# Side-chain recognition between a minibinder and a putative DNA glycosylase

The target was a putative 3-methyladenine DNA glycosylase from Bacilli.

Target sequence: MNVQDYFENNETMDIAKDMLGHTFTYNSDQGKFSGIIVETEAYLGPIDMAAHSYDGRHTPSNDPLYQAGGTIYIYSIHSWLDMDISVQKAGTPNGILIRGLQPLDGIEMMEQNRHQTGFNISNGPAKWIRSFGILDKELSGTMLNSDNFIFSDKKVQTPKNILATPRIGVPNKEPWTSKKMRFIVEGNPYVSKMYKRDMNLDTYGWL

Starting binder sequence: DADEILEEIRFLLEDFLEALIREYHMMEPYMSPPEKKAYSKEINRLFEIADNLEQQIGREFEDDFFGDEEEEEER

Predicted complex (target, then binder):
């Protein structure tokens, strides 16, 4: 896969859905971490009242959103980090937030990094990144598939159903509050805010 | 049941916290350094509370689920 082509030459909402079932890998000095992407949110740049680039905002921190598609954008409040992947060609600051990962490699270390076991090690945007041992923004601005971060060429699992919902944490910003720009693998227990009664523990929501 | 109520409370807290984090990032370019420090400190406290609550709920779920053979007879 040419990752720049994938993230630059497809619609942002379509990429956010298609990412579900691909793997995301972090190769660190301390080991390999990987997971299957199960939850994403799309952000449509300057027009999007929920986006960091709303109204053309461009700061040293959010500069990765303005770079070539497939650029890692890590941002923080205190020690809590989230990660977006930039989409569209350079100059168009659209992004996709990775909100949840189903663990593959590095599970024991992820449990150590989170001080717990179970689905809560990686069922949220700040949880999975902390579970990978990513604790600072040093790698913000780096390109997928060039060094530390690998986005898989193909899906390793295919969602049975993809649900679209409003994004989490976007109150009082209509029409953006209500727009269905969060995408999840239905029934997967590593999706944030997945009720026990809605989990599919037989299939995790995969075909 | 009680487990569903606890899940609902946890999810409401997560919604609230994520909204505060978003507003921080939206306002941050316009804030003074002391304002950024104060806001981020309070967000961190709330995040730690949410994380601790989630861990307690997770442990209670595991106890109910894995303790069925012995502890349900005592309850």

Every structure described here, and every gain, loss or tie, was computed rather than measured.

## The first helix and the target's loops

In the first trial, the R22F mutant looked like a step backward in predicted binding. Binder R22, on the first helix, had hydrogen-bonded to target Y43 and the backbone of A50, I168 and G169. Phenylalanine rested against target A50, H52 and K173, but its ring had no donors to replace those bonds, which probably explained the loss.

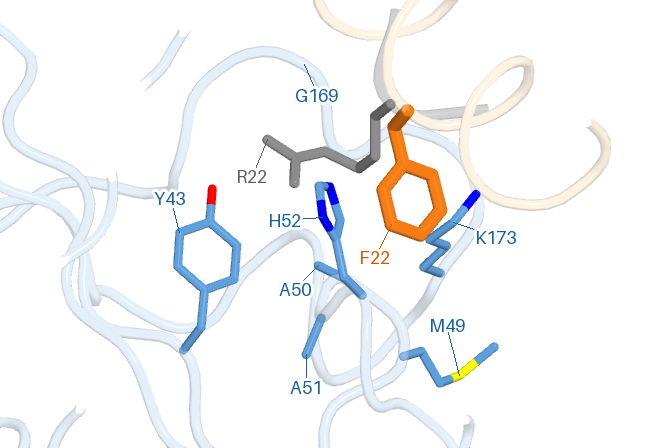
R22F beside target Y43, A50, H52 and G169, with the old side chain gray, the new one orange and target residues blue. Dashes in these pictures mark polar contacts in a single prediction; the text goes by what most predictions agree on, which may be fewer bonds.

With M26H, affinity was expected to hold roughly steady. The methionine had touched target Y54 and bonded to R57 through its own backbone, whereas histidine met target A50 and bonded to the backbone of A51. The exchange was apparently even, and the starting design remained the parent sequence.

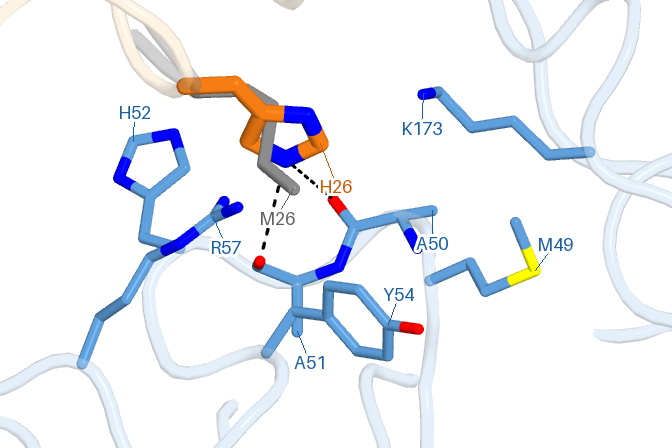
M26H near target A50, A51, Y54 and R57.

According to the prediction, E4W made the binder no better or worse at holding the target. A salt bridge to target R197 disappeared, and tryptophan found no lasting partner. Either the bridge mattered little or other adjustments offset it, as binder L17, E18 and I21 settled against target W80.

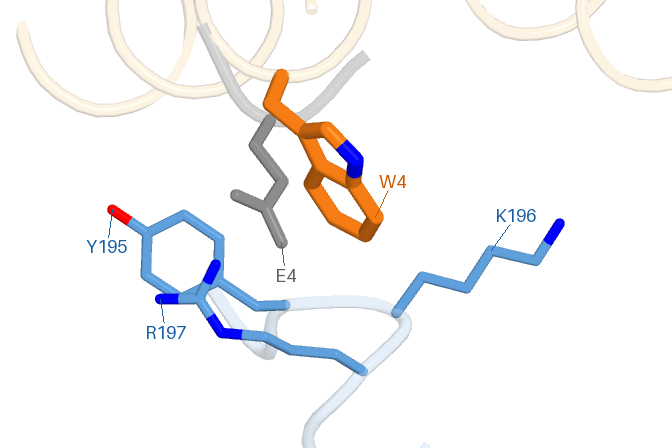
E4W alongside target Y195, K196 and R197.

The binder with E4K, E23L, Y30F and E54K fell far below the parent sequence in predicted binding and could not be placed reliably on the target. The replaced glutamates had paired with target R197, K173, R114 and K127. Removing acids and adding lysines opposite these cations was a plausible cause, although the trial could not apportion the damage.

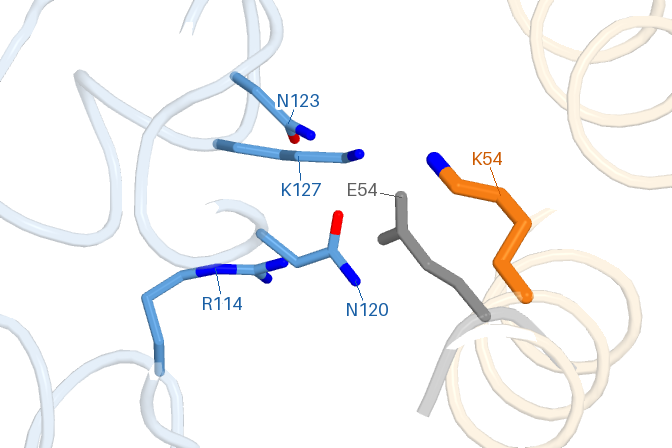
E54K near target R114, N120 and K127, with the variant superimposed on the earlier pose.

Alone, E23L looked like a large setback in the model. Leucine could not keep the salt bridge to target K173, and binder E18 and A19 lost their packing against target I168 and G169. The glutamate therefore seemed to help hold the first helix against this loop.

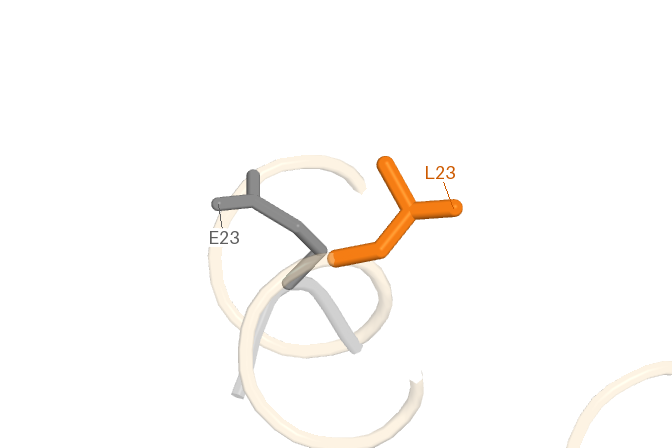
E23L, with the old binder superimposed on the new pose.

For a binder carrying R22I, affinity was predicted to fall. The short, branched isoleucine only grazed the target site around Y43, A50 and G169. Like phenylalanine, it offered hydrocarbon where arginine had supplied hydrogen bonds.

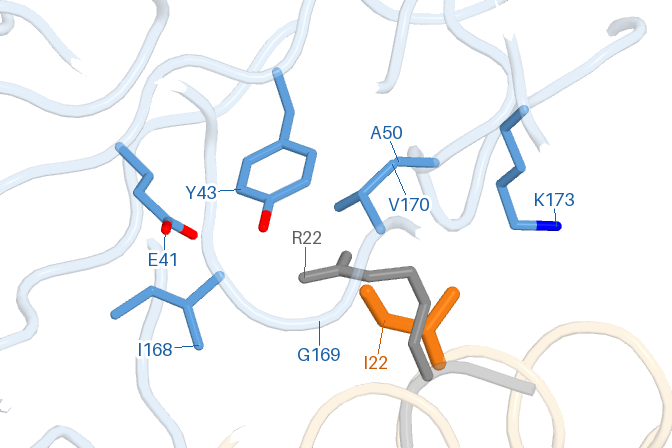
R22I among target Y43, A50, I168, G169 and V170.

## The surfaces around target W80 and Y195

The prediction for F47M, on the second helix, was a better hold on the target, and this mutant became the parent sequence. Phenylalanine had contacted target W80 and A126; methionine kept only W80, which binder L17, E18 and I21 now also touched. A flexible side chain may have eased packing around the indole. However, the same added contacts had accompanied E4W without benefit, and binder D51 lost its salt bridge to target R114, so the contacts did not fully explain the gain.

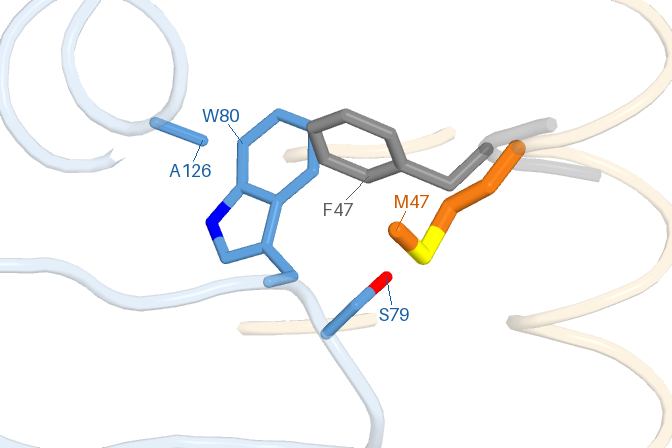
F47M beside target S79, W80 and A126.

The binder with E8H roughly matched the parent sequence in computed binding. Histidine preserved the glutamate's packing against target Y195 and added a hydrogen bond to it. The extra bond brought no evident advantage, and the mutation was not retained from this trial.

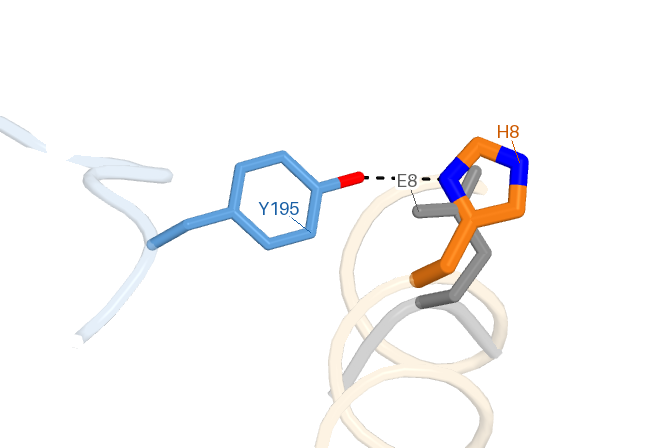
E8H next to target Y195.

The mutant combining E8P, L17M, E18P and E23D looked weaker in the model, and its pose shifted. Binder positions 8 and 17 lost their respective contacts with target Y195 and W80. Binder P18 still touched target I168 but gave up W80 and the salt bridge to R99, while binder D23 kept the bridge to target K173. The prolines, lacking a backbone amide hydrogen, may also have disturbed the helix.

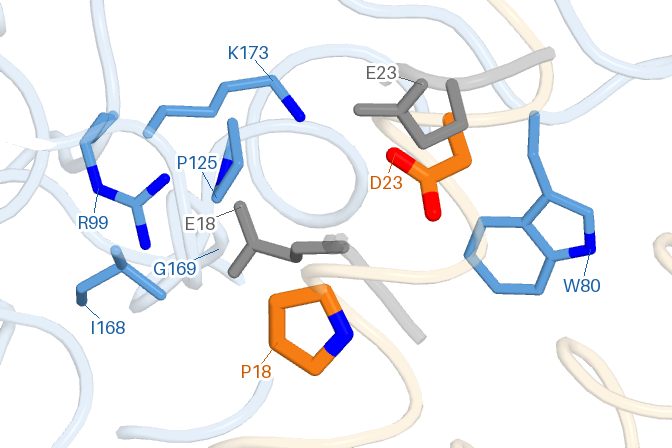
E18P and E23D near target W80, R99, I168 and K173.

## The region around target Y43, A50 and H52

With R22H, M26F, Y30K and E48A together, affinity was expected to drop. Binder H22 retained only target A50 from the arginine's network, and binder F26 touched A50 but no longer target Y54. Neither K30 nor A48 of the binder found a stable partner, though their predecessors had made little or no contact. The reduced bonding at position 22 was a likely contributor.

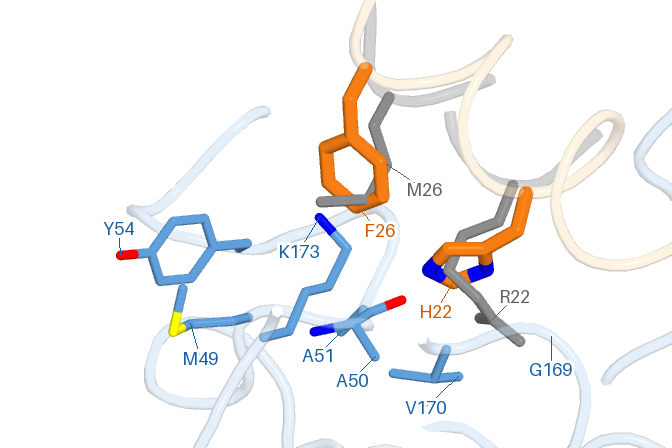
R22H and M26F near target A50, Y54, G169 and V170.

According to the prediction, E4W, F11L, R22Q and N44Y jointly loosened the binder's hold. Glutamine bonded only to the backbone of target A50, suggesting that polarity without arginine's reach was insufficient. Yet tryptophan also forfeited the bridge to target R197, and leucine lost target M194 while keeping K193 and Y195, so no single cause was isolated. Tyrosine lay against target H78, as asparagine had.

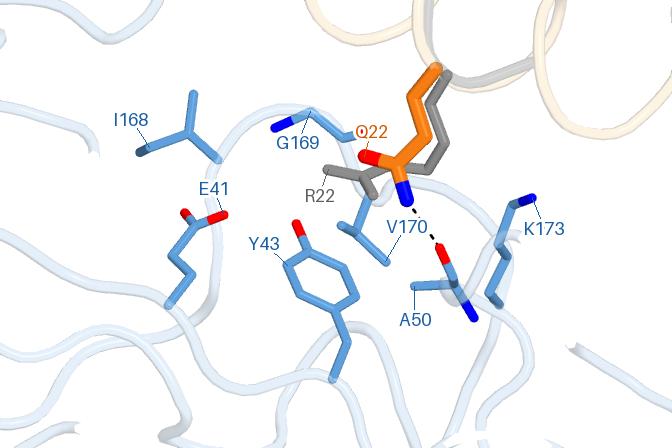
R22Q among target Y43, A50, I168 and G169.

The binder with R22F, now on the M47 background, underperformed the parent sequence by a wide predicted margin. The ring again traded arginine's hydrogen bonds for packing against target A50, H52 and K173. Neighbouring binder H25 also lost contact with target Y75 and S76, which may have added to the cost.

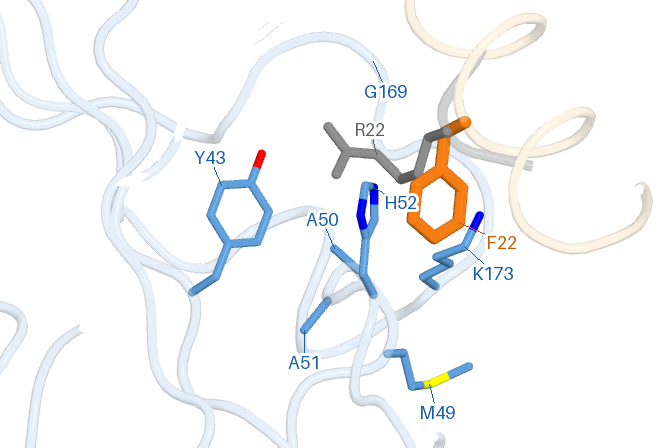
R22F beside target Y43, A50, H52 and K173.

The mutant bearing E7N, E8H, H25Y and G58A looked like an improvement in predicted binding, and all four mutations entered the parent sequence. Binder H25 had lain against target H52, Y75 and S76. The longer tyrosine packed against target H52, R57 and Y75, hydrogen-bonded to N62 and the backbone of H52, and bonded to R57 through its own backbone.

Binder N7 and A58 made no persistent contacts, and H8, again bonded to target Y195, had been neutral alone. H25Y was thus the likeliest source of the gain, although it was never tested separately.

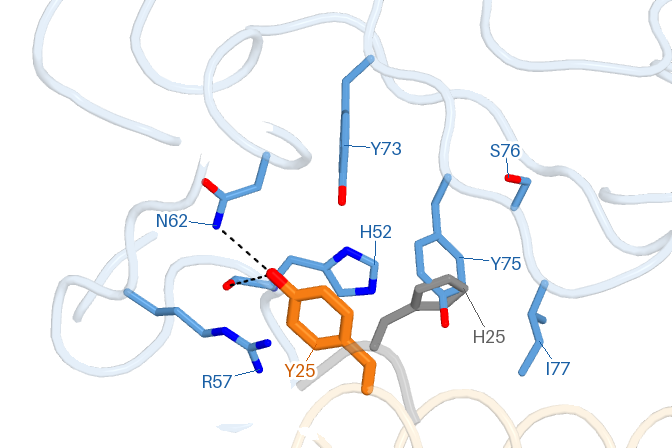
H25Y among target H52, R57, N62 and Y75.

## The middle of the first helix and its partners

For a binder carrying F11W, E18W, S40F and F61D, affinity was predicted to fall sharply, and no dependable bound arrangement emerged. In the parent sequence, F11 had covered target K193 to Y195, E18 had paired with target R99 and K193, S40 had bonded to target H78, and F61 had touched target K196. Added bulk and lost polar bonds were possible causes, but the new contacts remained unknown.

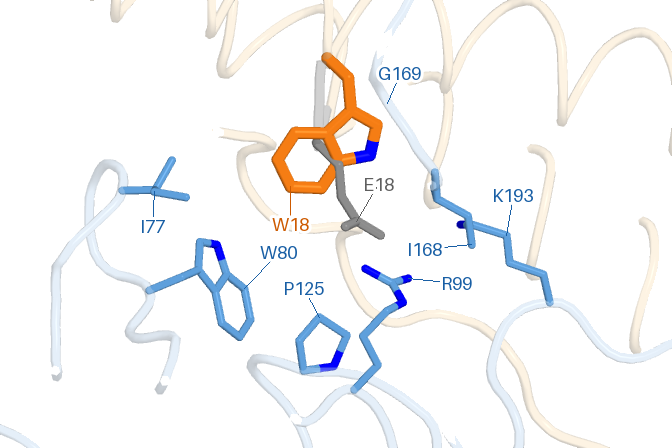
E18W near target W80, R99, I168 and K193.

By the prediction, E18Y alone made the binder much worse at holding the target. Tyrosine lay against target W80 and P125 but lost I168 and the salt bridges to R99 and K193. Aromatic packing apparently could not substitute for a carboxylate between these basic residues, a reading consistent with the variants containing proline or tryptophan here.

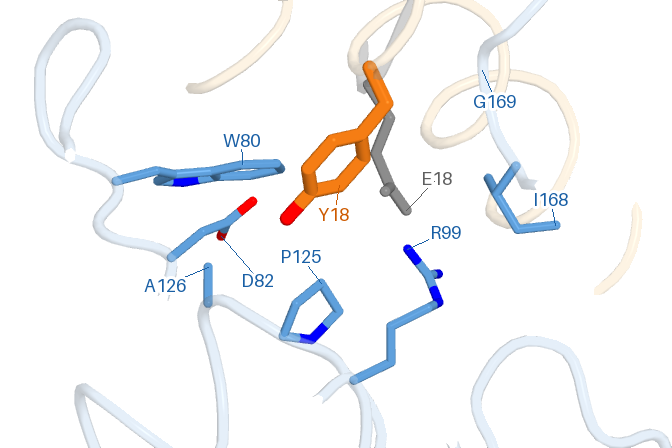
E18Y beside target W80, R99, P125 and I168.

The binder with E14A, D15G, R22K and F65W trailed the parent sequence badly in computed binding, and its placement was uncertain. Binder E14 and D15 had formed salt bridges with target K193, E14 also reaching target K127, while binder F65 had only brushed target K196. The missing acids, glycine's poor helix propensity and lysine's lack of a broad guanidinium group could all have contributed.

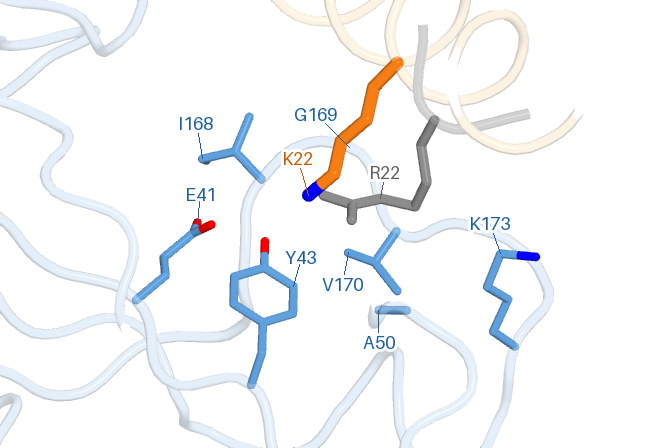
R22K near target Y43, A50, I168 and G169, with the variant superimposed on the earlier pose.

With M26H, now next to binder Y25, affinity was expected to stay about level. Packing against target A50 gave way to a hydrogen bond with the backbone of target M49. The position again seemed to accept either kind of contact, and the parent sequence kept its methionine.

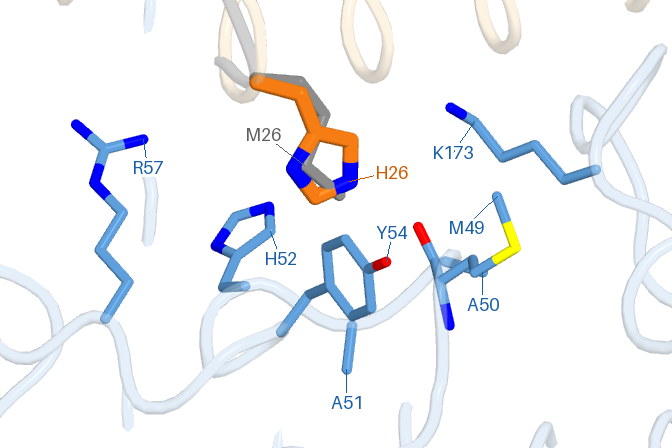
M26H near target M49, A50, A51 and Y54.

## The interface as a whole

The best design overall carried E7N, E8H, H25Y, F47M and G58A. It was predicted to bind better than the starting design, with a confidently modelled interface.

Final binder sequence: DADEILNHIRFLLEDFLEALIREYYMMEPYMSPPEKKAYSKEINRLMEIADNLEQQIAREFEDDFFGDEEEEEER

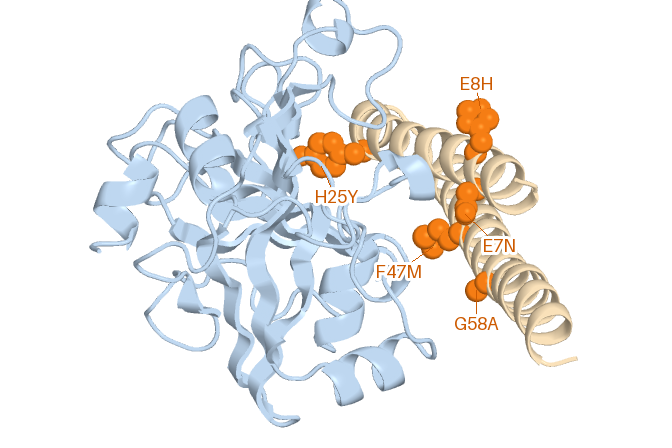
The final complex, with the target pale blue, the binder pale orange and side chains that differ from the start shown as orange spheres.

The predictions favored a charged core on the binder's first helix: arginine at 22 to bond with target Y43 and the surrounding loop backbones, glutamate at 18 for target R99 and K193, and glutamate at 23 for target K173. Single mutations supported each choice. Keeping binder E14, D15 and E54 opposite the target's basic residues also appeared favorable, although that evidence came only from combined mutations.

Around this core, the predictions preferred methionine to phenylalanine at binder position 47, against target W80, and probably tyrosine at 25, where it combined ring packing with hydrogen bonds. Binder positions 4, 8 and 26 tolerated the single substitutions tried. The changes to avoid, on these estimates, were replacing R22, putting uncharged residues in place of E18 or E23 and, less certainly, introducing proline or glycine into the contacting stretch of the first helix.